User: How does an antibody grip a surface crowded with arginines and lysines, with acidic residues among them and little hydrophobic area? The target is arsenate reductase.

Target: MQIYHNPRCSKSRTALEQAEAFAEKQGESLEVIEYLKTPPTLAELKTLAKQLDTPLRSLVRENEDEYAQLNLAAASDDALLKAIAEHPKLLQRPVLVRDGKATIGRTPEALDAFLK

Starting Fv: VH: QVQLVQSGAEVKKPGASVKVSCKASGYTFTSFEIHWVRQAPGQGLEWMGTITIGSDFTNYAQKFQGRVSMTRDTSTSTVYMELSSLRYEDTAVYYCARQPSIYIETPDGYLPLTLDYWGQGTLVTVSS VL: QSVLTQPASVSGSPGQSITISCTGTSSYKIDDDDLSWYQQHPGKAPKLMIYEASKRPSGVSSRFSGSKSGNTASLTISGLQAEDEADYYCFSHGDFDPDVFGGGTKLTVL

Backbone model:
């Protein structure tokens, strides 16, 4: 299992603690990816987009300056993924990945549904 | 009953350090993080940092980086905040406050992922 | 100075509605999911009134409501009462900035 994590984000810390407890219970490894230090490639982001259980636009943080500067409100899916690859701050967090599926773990409902 | 009980008021000289304690009771201590917030006389609230009890992860405000240390003792359910190289402007009331570090469901829904309970505050006075 | 700007004071008469604003700078963007409001009476610790921009915790009066539009959050108090006279702070959890309180707003009930 993987988590794309920002340790300064409280929701990302909450999801990490739940993912760690779940992985231990399952006897499964957990890879923690600090995506601001080790940015995902465009290829990795395309894979995440296919695995995601919500619309691709939910992977992008609309409150970052680059969102407005790059006109991402009108951008295609491919342009959004390219923008995240070039500006990792745009990535919504956390993103959990397990068994070819991915979710944005920002709610208890998303975490409970995913960590089964 | 959820409680956060802080240590008593302190008077310190410039250049000294202070260590304020915050004892938790009435809830699962390791399922929360503890934030420290100070308030200088007649001033607003100022966030200092947080410690996640379960993981011992700390996150400090840039202003206090290098001067603040937050630690916890799970055997006594107590958090400590130490502020070093004290200045006159460090005179303030220091609060501890808890935040869930996991989603905790109650009959009324999930506990808020923010500062939902606060200690009584500890006055630290820095004077010569 | 805080990166969250609140008016220094607001006032209202009993029974009126008032709104307190909290605006981030161009470099500090408020996230709906991470915005809270706190009430503080003199000599007391703050009390949580609103979380996630618009949610009320159990035990908080429905006279208190919150909203966000763009980079401005608003706390609205309807049916203003004397006990609402207090200081009010917004609080935001930032990713690349420290967690931060607004400068605070003194509410006076006339």
């Amino acid at each position: 299992m993987q988590i794309y994590h920002n340790p300064r984000c409280s929701k990302s810390r909450t999801a990490l603690e739940q993912a760690e407890a779940f992985a231990e219970k399952q006897g499964e490894s957990l890879e923690v990816i600090e995506y601001l230090k080790t940015p995902p490639t465009l290829a990795e982001l395309k894979t995440l987009a296919k695995q995601l259980d919500t619309p691709l636009r939910s992977l992008v943080r609309e409150n970052e300056d680059e969102y407005a500067q790059l006109n991402l409100a009108a951008a295609s899916d491919d342009a959004l993924l390219k923008a995240i690859a070039e500006h990792p701050k745009l990535l919504q967090r956390p993103v959990l990945v397990r068994d070819g599926k991915a979710t944005i773990g920002r709610t208890p409902e998303a975490l409970d549904a995913f960590l089964k | 009953q959820v409680q956060l009980v802080q240590s008593g008021a302190e008077v310190k000289k410039p250049g000294a350090s202070v260590k304020v304690s915050c004892k938790a009771s009435g809830y699962t201590f390791t399922s929360f993080e503890i934030h420290w917030v100070r308030q200088a006389p007649g001033q607003g609230l100022e966030w200092m940092g947080t410690i996640t009890i379960g993981s011992d992860f700390t996150n400090y405000a840039q202003k206090f980086q290098g001067r603040v240390s937050m630690t916890r003792d799970t055997s006594t359910s107590t958090v400590y905040m130490e502020l070093s190289s004290l200045r006159y402007e460090d005179t303030a009331v220091y609060y501890c406050a808890r935040q869930p570090s996991i989603y905790i469901e109650t009959p009324d829904g999930y506990l808020p992922l923010t500062l939902d309970y606060w200690g009584q505050g500890t006055l630290v006075t820095v004077s010569s | 100075q805080s990166v969250l700007t609140q008016p220094a004071s607001v006032s209202g008469s009993p029974g009126q509605s008032i709104t307190i604003s909290c605006t981030g700078t161009s470099s500090y963007k408020i996230d709906d999911d991470d915005l809270s409001w706190y009430q503080q009476h003199p000599g007391k610790a703050p009390k949580l009134m609103i979380y996630e921009a618009s949610k009320r915790p159990s035990g908080v009066s429905s006279r208190f409501s919150g909203s966000k539009s763009g980079n401005t959050a608003s706390l609205t108090i309807s049916g203003l009462q004397a006990e609402d006279e207090a200081d009010y702070y917004c609080f935001s959890h930032g990713d690349f900035d420290p967690d931060v309180f607004g400068g605070g707003t003194k509410l006076t009930v006339l």

Reply: Carboxylates can pair with the positive charges, while aromatic rings can lie against prolines and the aliphatic parts of long side chains. All structures and binding changes here are computed, not measured.

Numbering runs sequentially along each chain. HC and LC mark the antibody's heavy and light chains; unmarked residues belong to the target. Each mutant is built on, and compared with, the best design so far, the incumbent.

User: What about HC Tyr103→Trp with HC Tyr110→Trp? HC Tyr103 contacts Thr14, Thr107, Pro108 and Leu111 and hydrogen-bonds to Gln18 and the Arg106 backbone. HC Tyr110 rests on Pro108.

Reply: The pair is predicted to strengthen binding and becomes the incumbent. HC Trp103 gives up Leu111 and Arg106 but reaches Lys11, while HC Trp110 stays on Pro108. Broader rings probably cover these helices better, though either could be responsible.

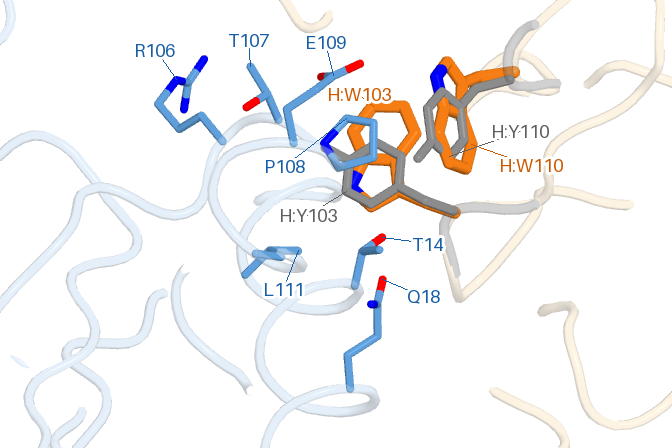
HC Tyr103→Trp and HC Tyr110→Trp near Thr14 and Pro108, with old side chains gray, new ones orange and target residues blue. Each close-up shows one of several predicted models, with close polar atoms joined by dashes; the text counts only contacts that most of the models share.

User: And LC Ile30→Leu with LC Phe96→Gly? Their backbones hydrogen-bond to Asn63 and Arg8 respectively, and LC Phe96 lies against Leu36 and Lys89.

Reply: The ranking hardly moves, so the incumbent stays. LC Leu30 keeps its bond, and LC Gly96 only grazes Arg8. The ring's packing seems dispensable.

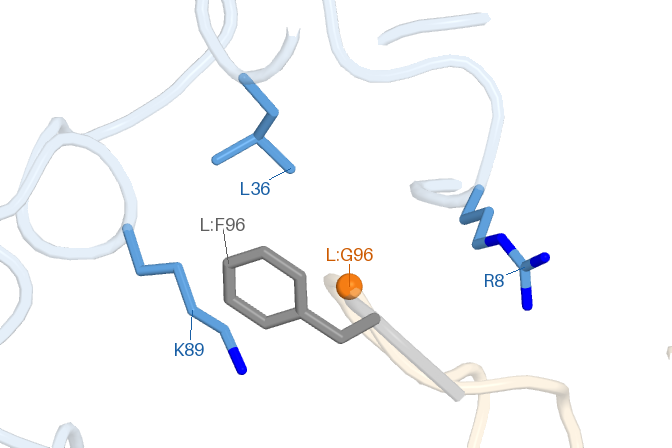
LC Phe96→Gly beside Arg8, Leu36 and Lys89.

User: LC Asp34 forms a salt bridge with Arg93, and LC Gly94 brushes Arg8. What do LC Asp34→Glu and LC Gly94→Val do?

Reply: Predicted binding is about level, and neither is kept. LC Glu34 trades the bridge for packing on Cys9 and hydrogen bonds to Ser10, perhaps an even exchange. LC Val94 remains marginal.

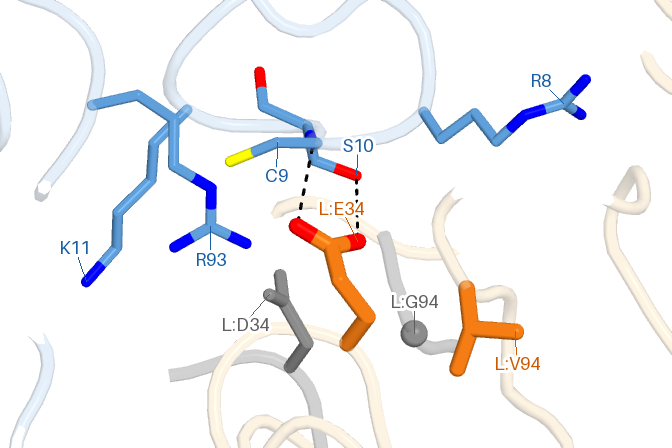
LC Asp34→Glu and LC Gly94→Val near Arg8, Cys9, Ser10 and Arg93.

User: How about HC Thr52→Val with HC Gly54→Lys? The first position skims Glu17; the second has no stable contact.

Reply: This mutant ranks better and takes over. HC Lys54 packs against Glu17, HC Val52 lightly touches Arg13 and Glu17, and HC Phe57 settles onto Arg13. A positive side chain plausibly suits this acidic spot, though no salt bridge appears and the substitutions are not separated.

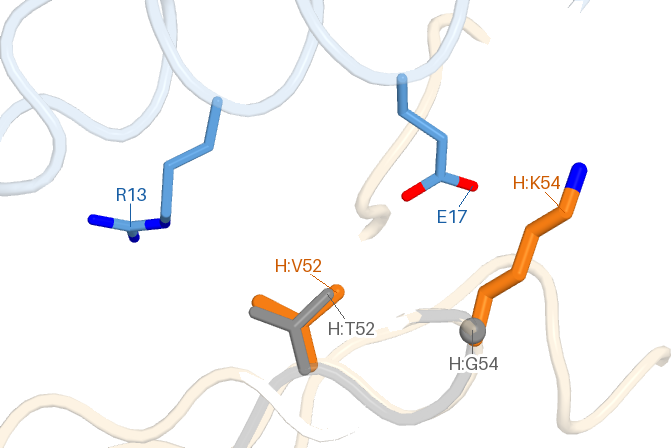
HC Thr52→Val and HC Gly54→Lys beside Arg13 and Glu17.

User: Take HC Ile102→Gly with HC Trp103→Tyr. The isoleucine rests on Glu17 and Gln18, the tryptophan on Lys11, Thr14, Thr107 and Pro108.

Reply: It comes out far behind in the prediction and is dropped. HC Gly102 makes only glancing contacts, and HC Tyr103 regains Leu111 and Arg106 but loses Lys11 and the backbone bond to Gln18. Glycine may loosen the loop as well as removing packing.

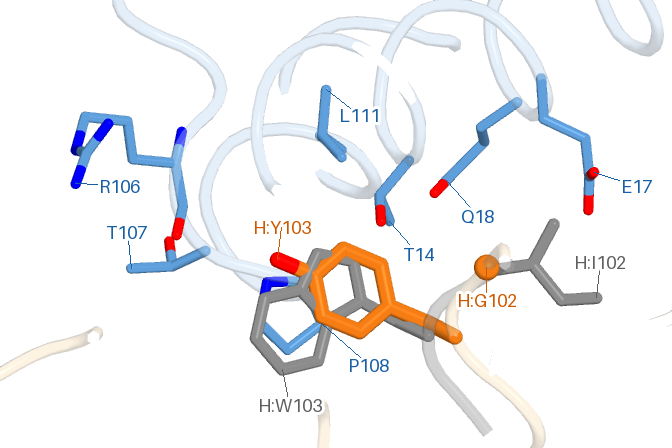
HC Ile102→Gly and HC Trp103→Tyr near Thr14, Glu17, Gln18 and Pro108.

User: What of HC Phe57→Asp with LC Asp95→Leu? The ring covers Pro7 and Arg13; the aspartate bridges Arg61 and Arg93, close to Glu64.

Reply: The model sees little difference, and the incumbent holds. HC Asp57 loses contact, while LC Leu95 finds Leu36 and Lys89. That packing, relief from Glu64's like charge and a new bridge from LC Asp33 to Arg93 may offset the losses.

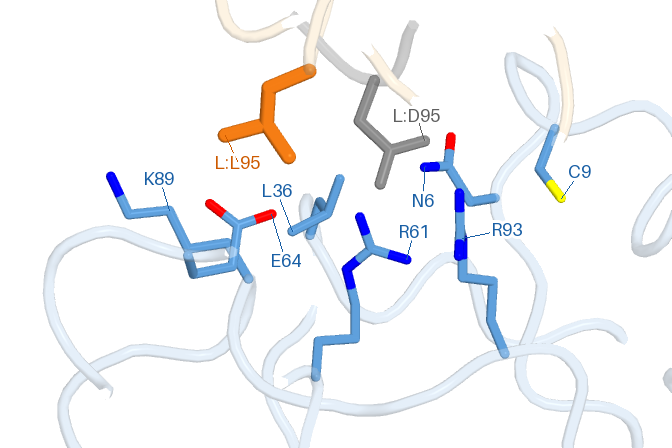
LC Asp95→Leu among Leu36, Arg61, Glu64, Lys89 and Arg93.

User: Consider HC Thr30→Lys, HC Glu33→Lys and LC Asp95→Ser. HC Thr30 grazes Glu17, HC Glu33 pairs with Arg13, and LC Asp95 with Arg61 and Arg93.

Reply: These are predicted to weaken binding greatly and are discarded. HC Lys30 and LC Ser95 scarcely touch the target. HC Lys33 puts positive charge beside Arg13, and HC Lys54 and HC Phe57 lose their packing. Repulsion is a likely contributor.

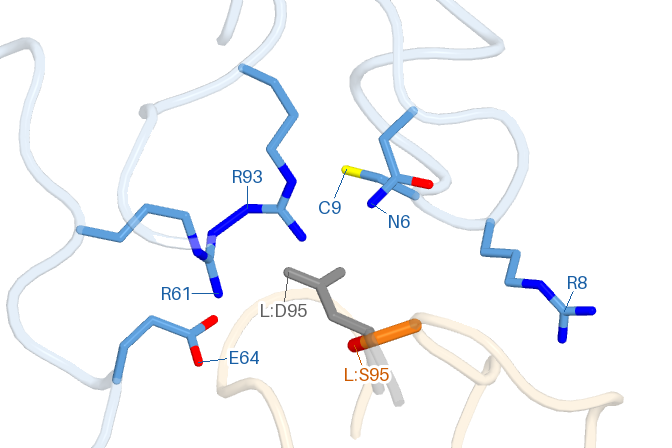
LC Asp95→Ser near Arg8, Arg61 and Arg93.

User: And HC Glu33→His with HC Asn59→Gly? The glutamate bridges Arg13, while the asparagine brushes Arg8.

Reply: That ranks far worse, leaving the incumbent in place. HC His33 only skims Glu17, HC Gly59 has no stable contact, and HC Lys54 and HC Phe57 again disengage. Losing the bridge may be enough, without any charge reversal.

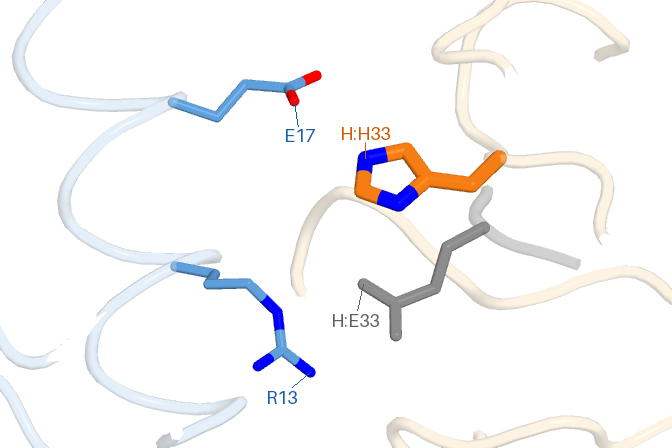
HC Glu33→His beside Arg13 and Glu17.

User: What about HC Glu33→Phe, at that Arg13 bridge, with LC Ser26→Thr, which is just within reach of Asp65?

Reply: By the model, it is much less likely to bind, and is set aside. HC Phe33 grazes Arg13 and Glu17, LC Thr26 loses contact, and the same neighboring packing disappears. The shared pattern suggests that HC Glu33 anchors this region.

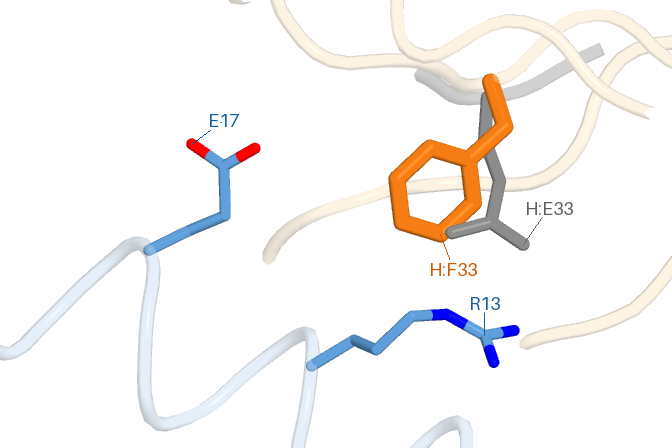
HC Glu33→Phe beside Arg13 and Glu17.

User: How do HC Phe57→Tyr, HC Leu113→Tyr and LC His93→Glu fare? HC Phe57 covers Pro7 and Arg13, HC Leu113 skims Lys11 and Thr14, and LC His93 skims Ser10.

Reply: The combination is computed to be favorable and becomes the incumbent. HC Tyr57 keeps its packing and hydrogen-bonds to the Pro7 backbone. HC Tyr113 packs against and hydrogen-bonds to Ser10, Lys11 and Thr14. LC Glu93 bonds to Ser10's side chain and backbone. Carboxylates suit the exposed amides at a helix's start, so that may help alongside the new hydroxyls.

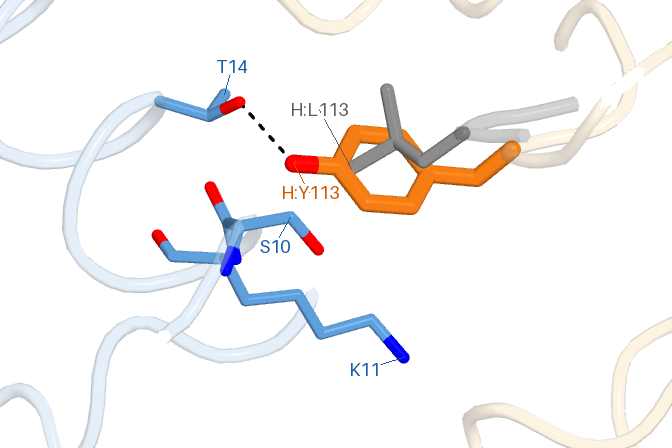
HC Leu113→Tyr against Ser10, Lys11 and Thr14.

User: Suppose HC Val52→Gln, HC Tyr113→Ala and LC Asp33→Asn. The valine now touches Arg13, the tyrosine Ser10, Lys11 and Thr14, and the aspartate Lys11 and Arg106.

Reply: Predicted binding weakens sharply, so none is retained. HC Gln52 still meets Arg13, but HC Ala113 loses contact and LC Asn33 loses the Arg106 salt bridge. Both the missing ring and the missing charge could matter.

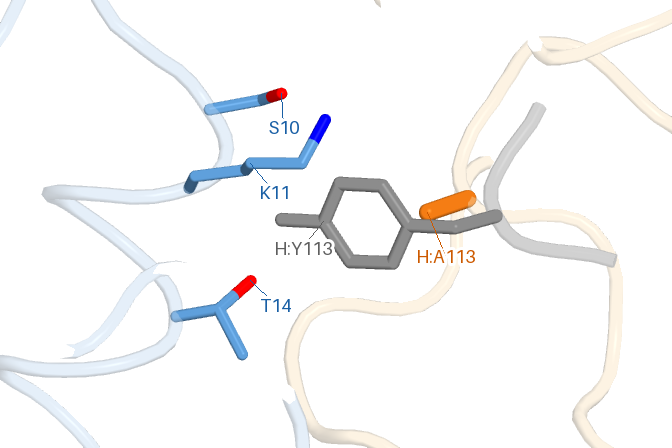
HC Tyr113→Ala near Ser10, Lys11 and Thr14.

User: And HC Tyr57→Trp, HC Tyr113→Asp and LC Ser26→Thr? The tyrosines hydrogen-bond to Pro7 and to Ser10, Lys11 and Thr14 respectively; the serine grazes Asp65.

Reply: This ranks worse and is not adopted. HC Trp57 packs without the hydrogen bond, and LC Thr26 changes little. HC Asp113 bridges Lys11, but one charge pair probably cannot replace the tyrosine's broad fit.

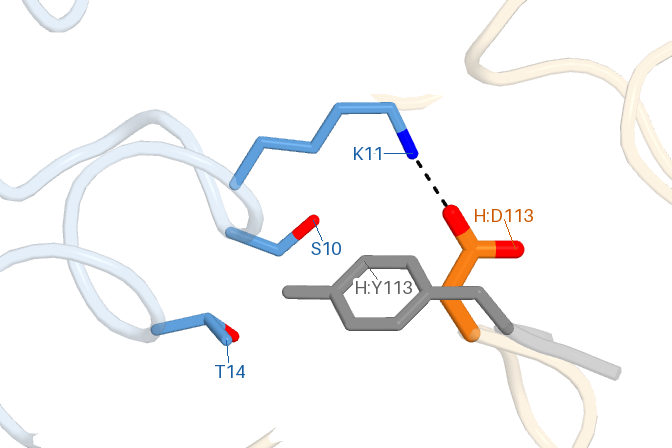
HC Tyr113→Asp near Ser10, Lys11 and Thr14.

User: What about HC Trp103→Tyr, HC Tyr113→Leu and LC Glu93→His? Both rings touch Lys11 and Thr14, and the glutamate holds Ser10.

Reply: These three reversions come out far behind in the prediction, and the incumbent stands. HC Tyr103 trades Lys11 for Leu111 and Arg106, HC Leu113 contacts only Lys11, and LC His93 hardly reaches Ser10. Lost hydrogen bonds along this helix are a plausible cause.

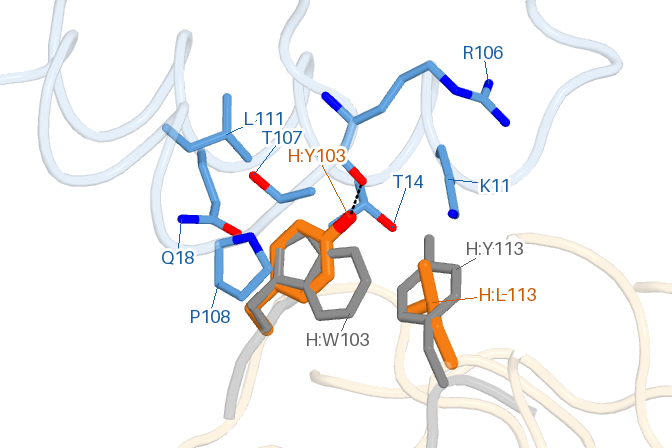
HC Trp103→Tyr and HC Tyr113→Leu around Lys11, Thr14 and Pro108.

User: HC Ser101 bonds to Thr14 through its backbone, and HC Ile102 rests on Glu17. What happens with HC Ser101→His and HC Ile102→Ser?

Reply: The pair is computed to be unfavorable and is left out. HC His101 adds contacts with Arg13 and Glu17, but HC Ser102 loses the packing, HC Trp103 its Gln18 bond, and LC Asp34 its salt bridges. As with glycine, a small residue here may support the loop poorly.

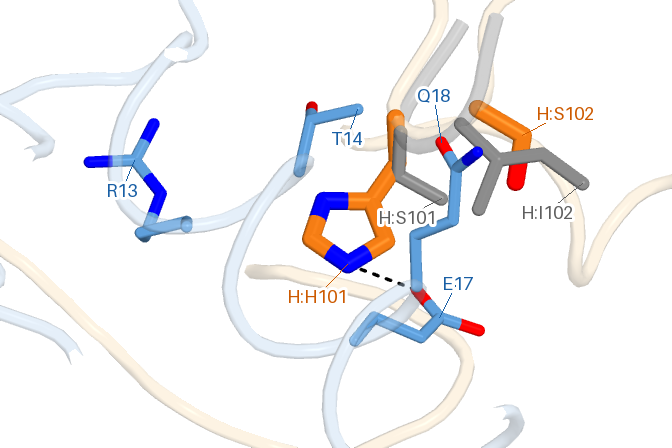
HC Ser101→His and HC Ile102→Ser near Arg13, Thr14, Glu17 and Gln18.

User: And LC Asp31→Glu with LC Asp34→Asn? Both aspartates bridge Arg106, and the second also bridges Lys11.

Reply: The mutant ranks about equal and does not displace the incumbent. LC Glu31 turns to Asn63, and LC Asn34 just brushes Lys11. LC Asp33 still pairs with Arg106, which may make the lost bridges redundant.

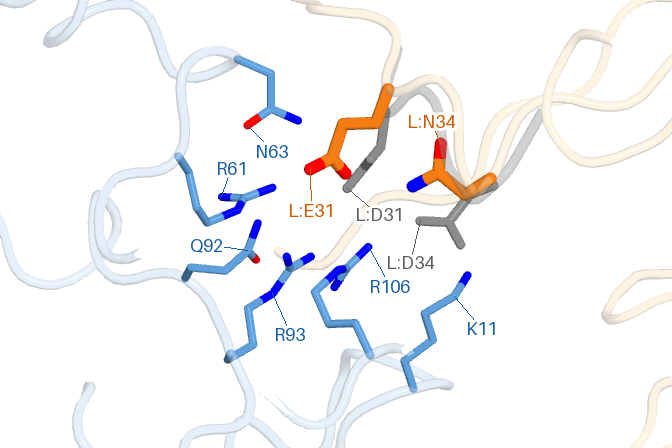
LC Asp31→Glu and LC Asp34→Asn near Lys11, Asn63 and Arg106.

User: Take HC Asn59→Tyr, HC Trp103→Leu and HC Trp110→Glu. The asparagine grazes Arg8, both tryptophans cover Pro108, and HC Trp110 hydrogen-bonds to Glu109.

Reply: It ranks far worse and is rejected. The model cannot place this mutant reliably, so its contacts offer no explanation. Removing two rings and bringing an acid near Glu109 are possible causes.

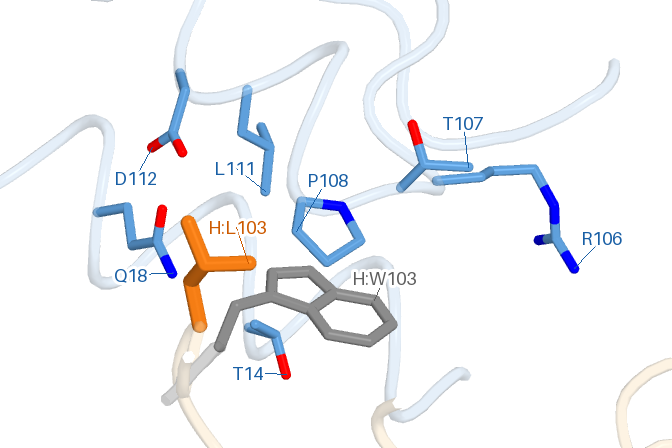
HC Trp103→Leu near Thr14, Gln18, Thr107 and Pro108.

User: What of HC Thr30→Pro with LC Phe96→Tyr? The threonine has no stable contact; the phenylalanine lies on Leu36 and Lys89.

Reply: Predicted binding is essentially unchanged, so neither is carried forward. HC Pro30 skims Glu17, LC Tyr96 swaps Leu36 for Glu64, and LC Asp33 loses its Lys11 and Arg106 contacts. Both substituted positions look tolerant.

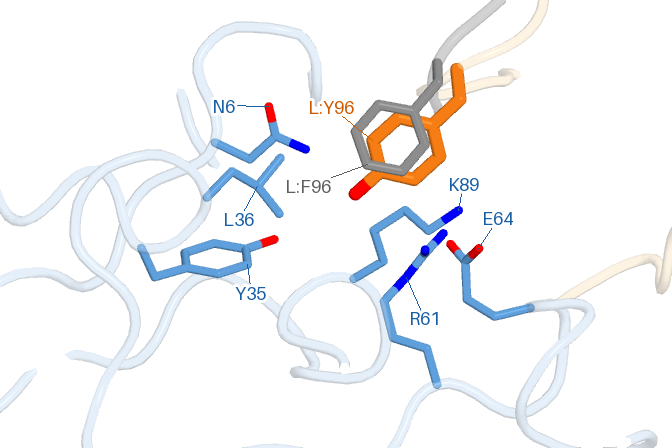
LC Phe96→Tyr near Leu36, Glu64 and Lys89.

User: Which design is best overall, and what does this target want?

Reply: The incumbent, which ranks far better than the start and has a confidently modelled interface. It carries HC Val52, HC Lys54, HC Tyr57, HC Trp103, HC Trp110, HC Tyr113 and LC Glu93.

Final Fv: VH: QVQLVQSGAEVKKPGASVKVSCKASGYTFTSFEIHWVRQAPGQGLEWMGTIVIKSDYTNYAQKFQGRVSMTRDTSTSTVYMELSSLRYEDTAVYYCARQPSIWIETPDGWLPYTLDYWGQGTLVTVSS VL: QSVLTQPASVSGSPGQSITISCTGTSSYKIDDDDLSWYQQHPGKAPKLMIYEASKRPSGVSSRFSGSKSGNTASLTISGLQAEDEADYYCFSEGDFDPDVFGGGTKLTVL

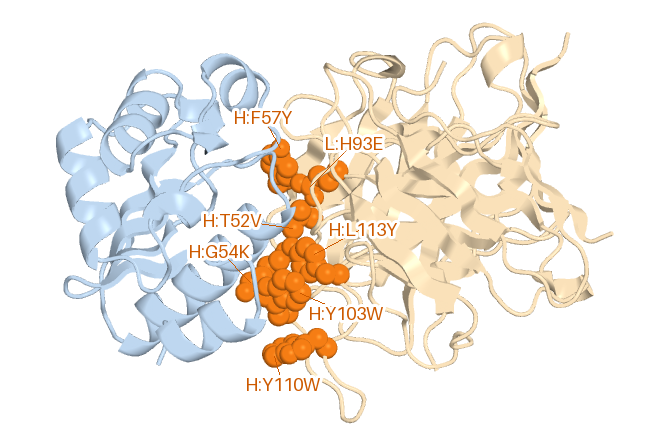
The final complex, with the target pale blue, the binder pale orange and side chains that differ from the start as orange spheres.

The predictions favor an acid, HC Glu33, opposite Arg13, and large rings, HC Trp103 and HC Trp110, around Pro108. They favor combining packing with hydrogen bonds: HC Tyr113 along Ser10, Lys11 and Thr14, LC Glu93 at Ser10, and HC Tyr57 at Pro7. HC Ile102 and HC Lys54 supply long or bulky side chains against Glu17. Because substitutions come in groups, each assignment is an inference.

The LC aspartates complement the basic surface, but several of their bridges appear replaceable, as does the ring at LC position 96. The predictions argue against removing the acid opposite Arg13, shrinking HC positions 102 or 103, or giving up the tyrosine at HC position 113, even for a salt bridge.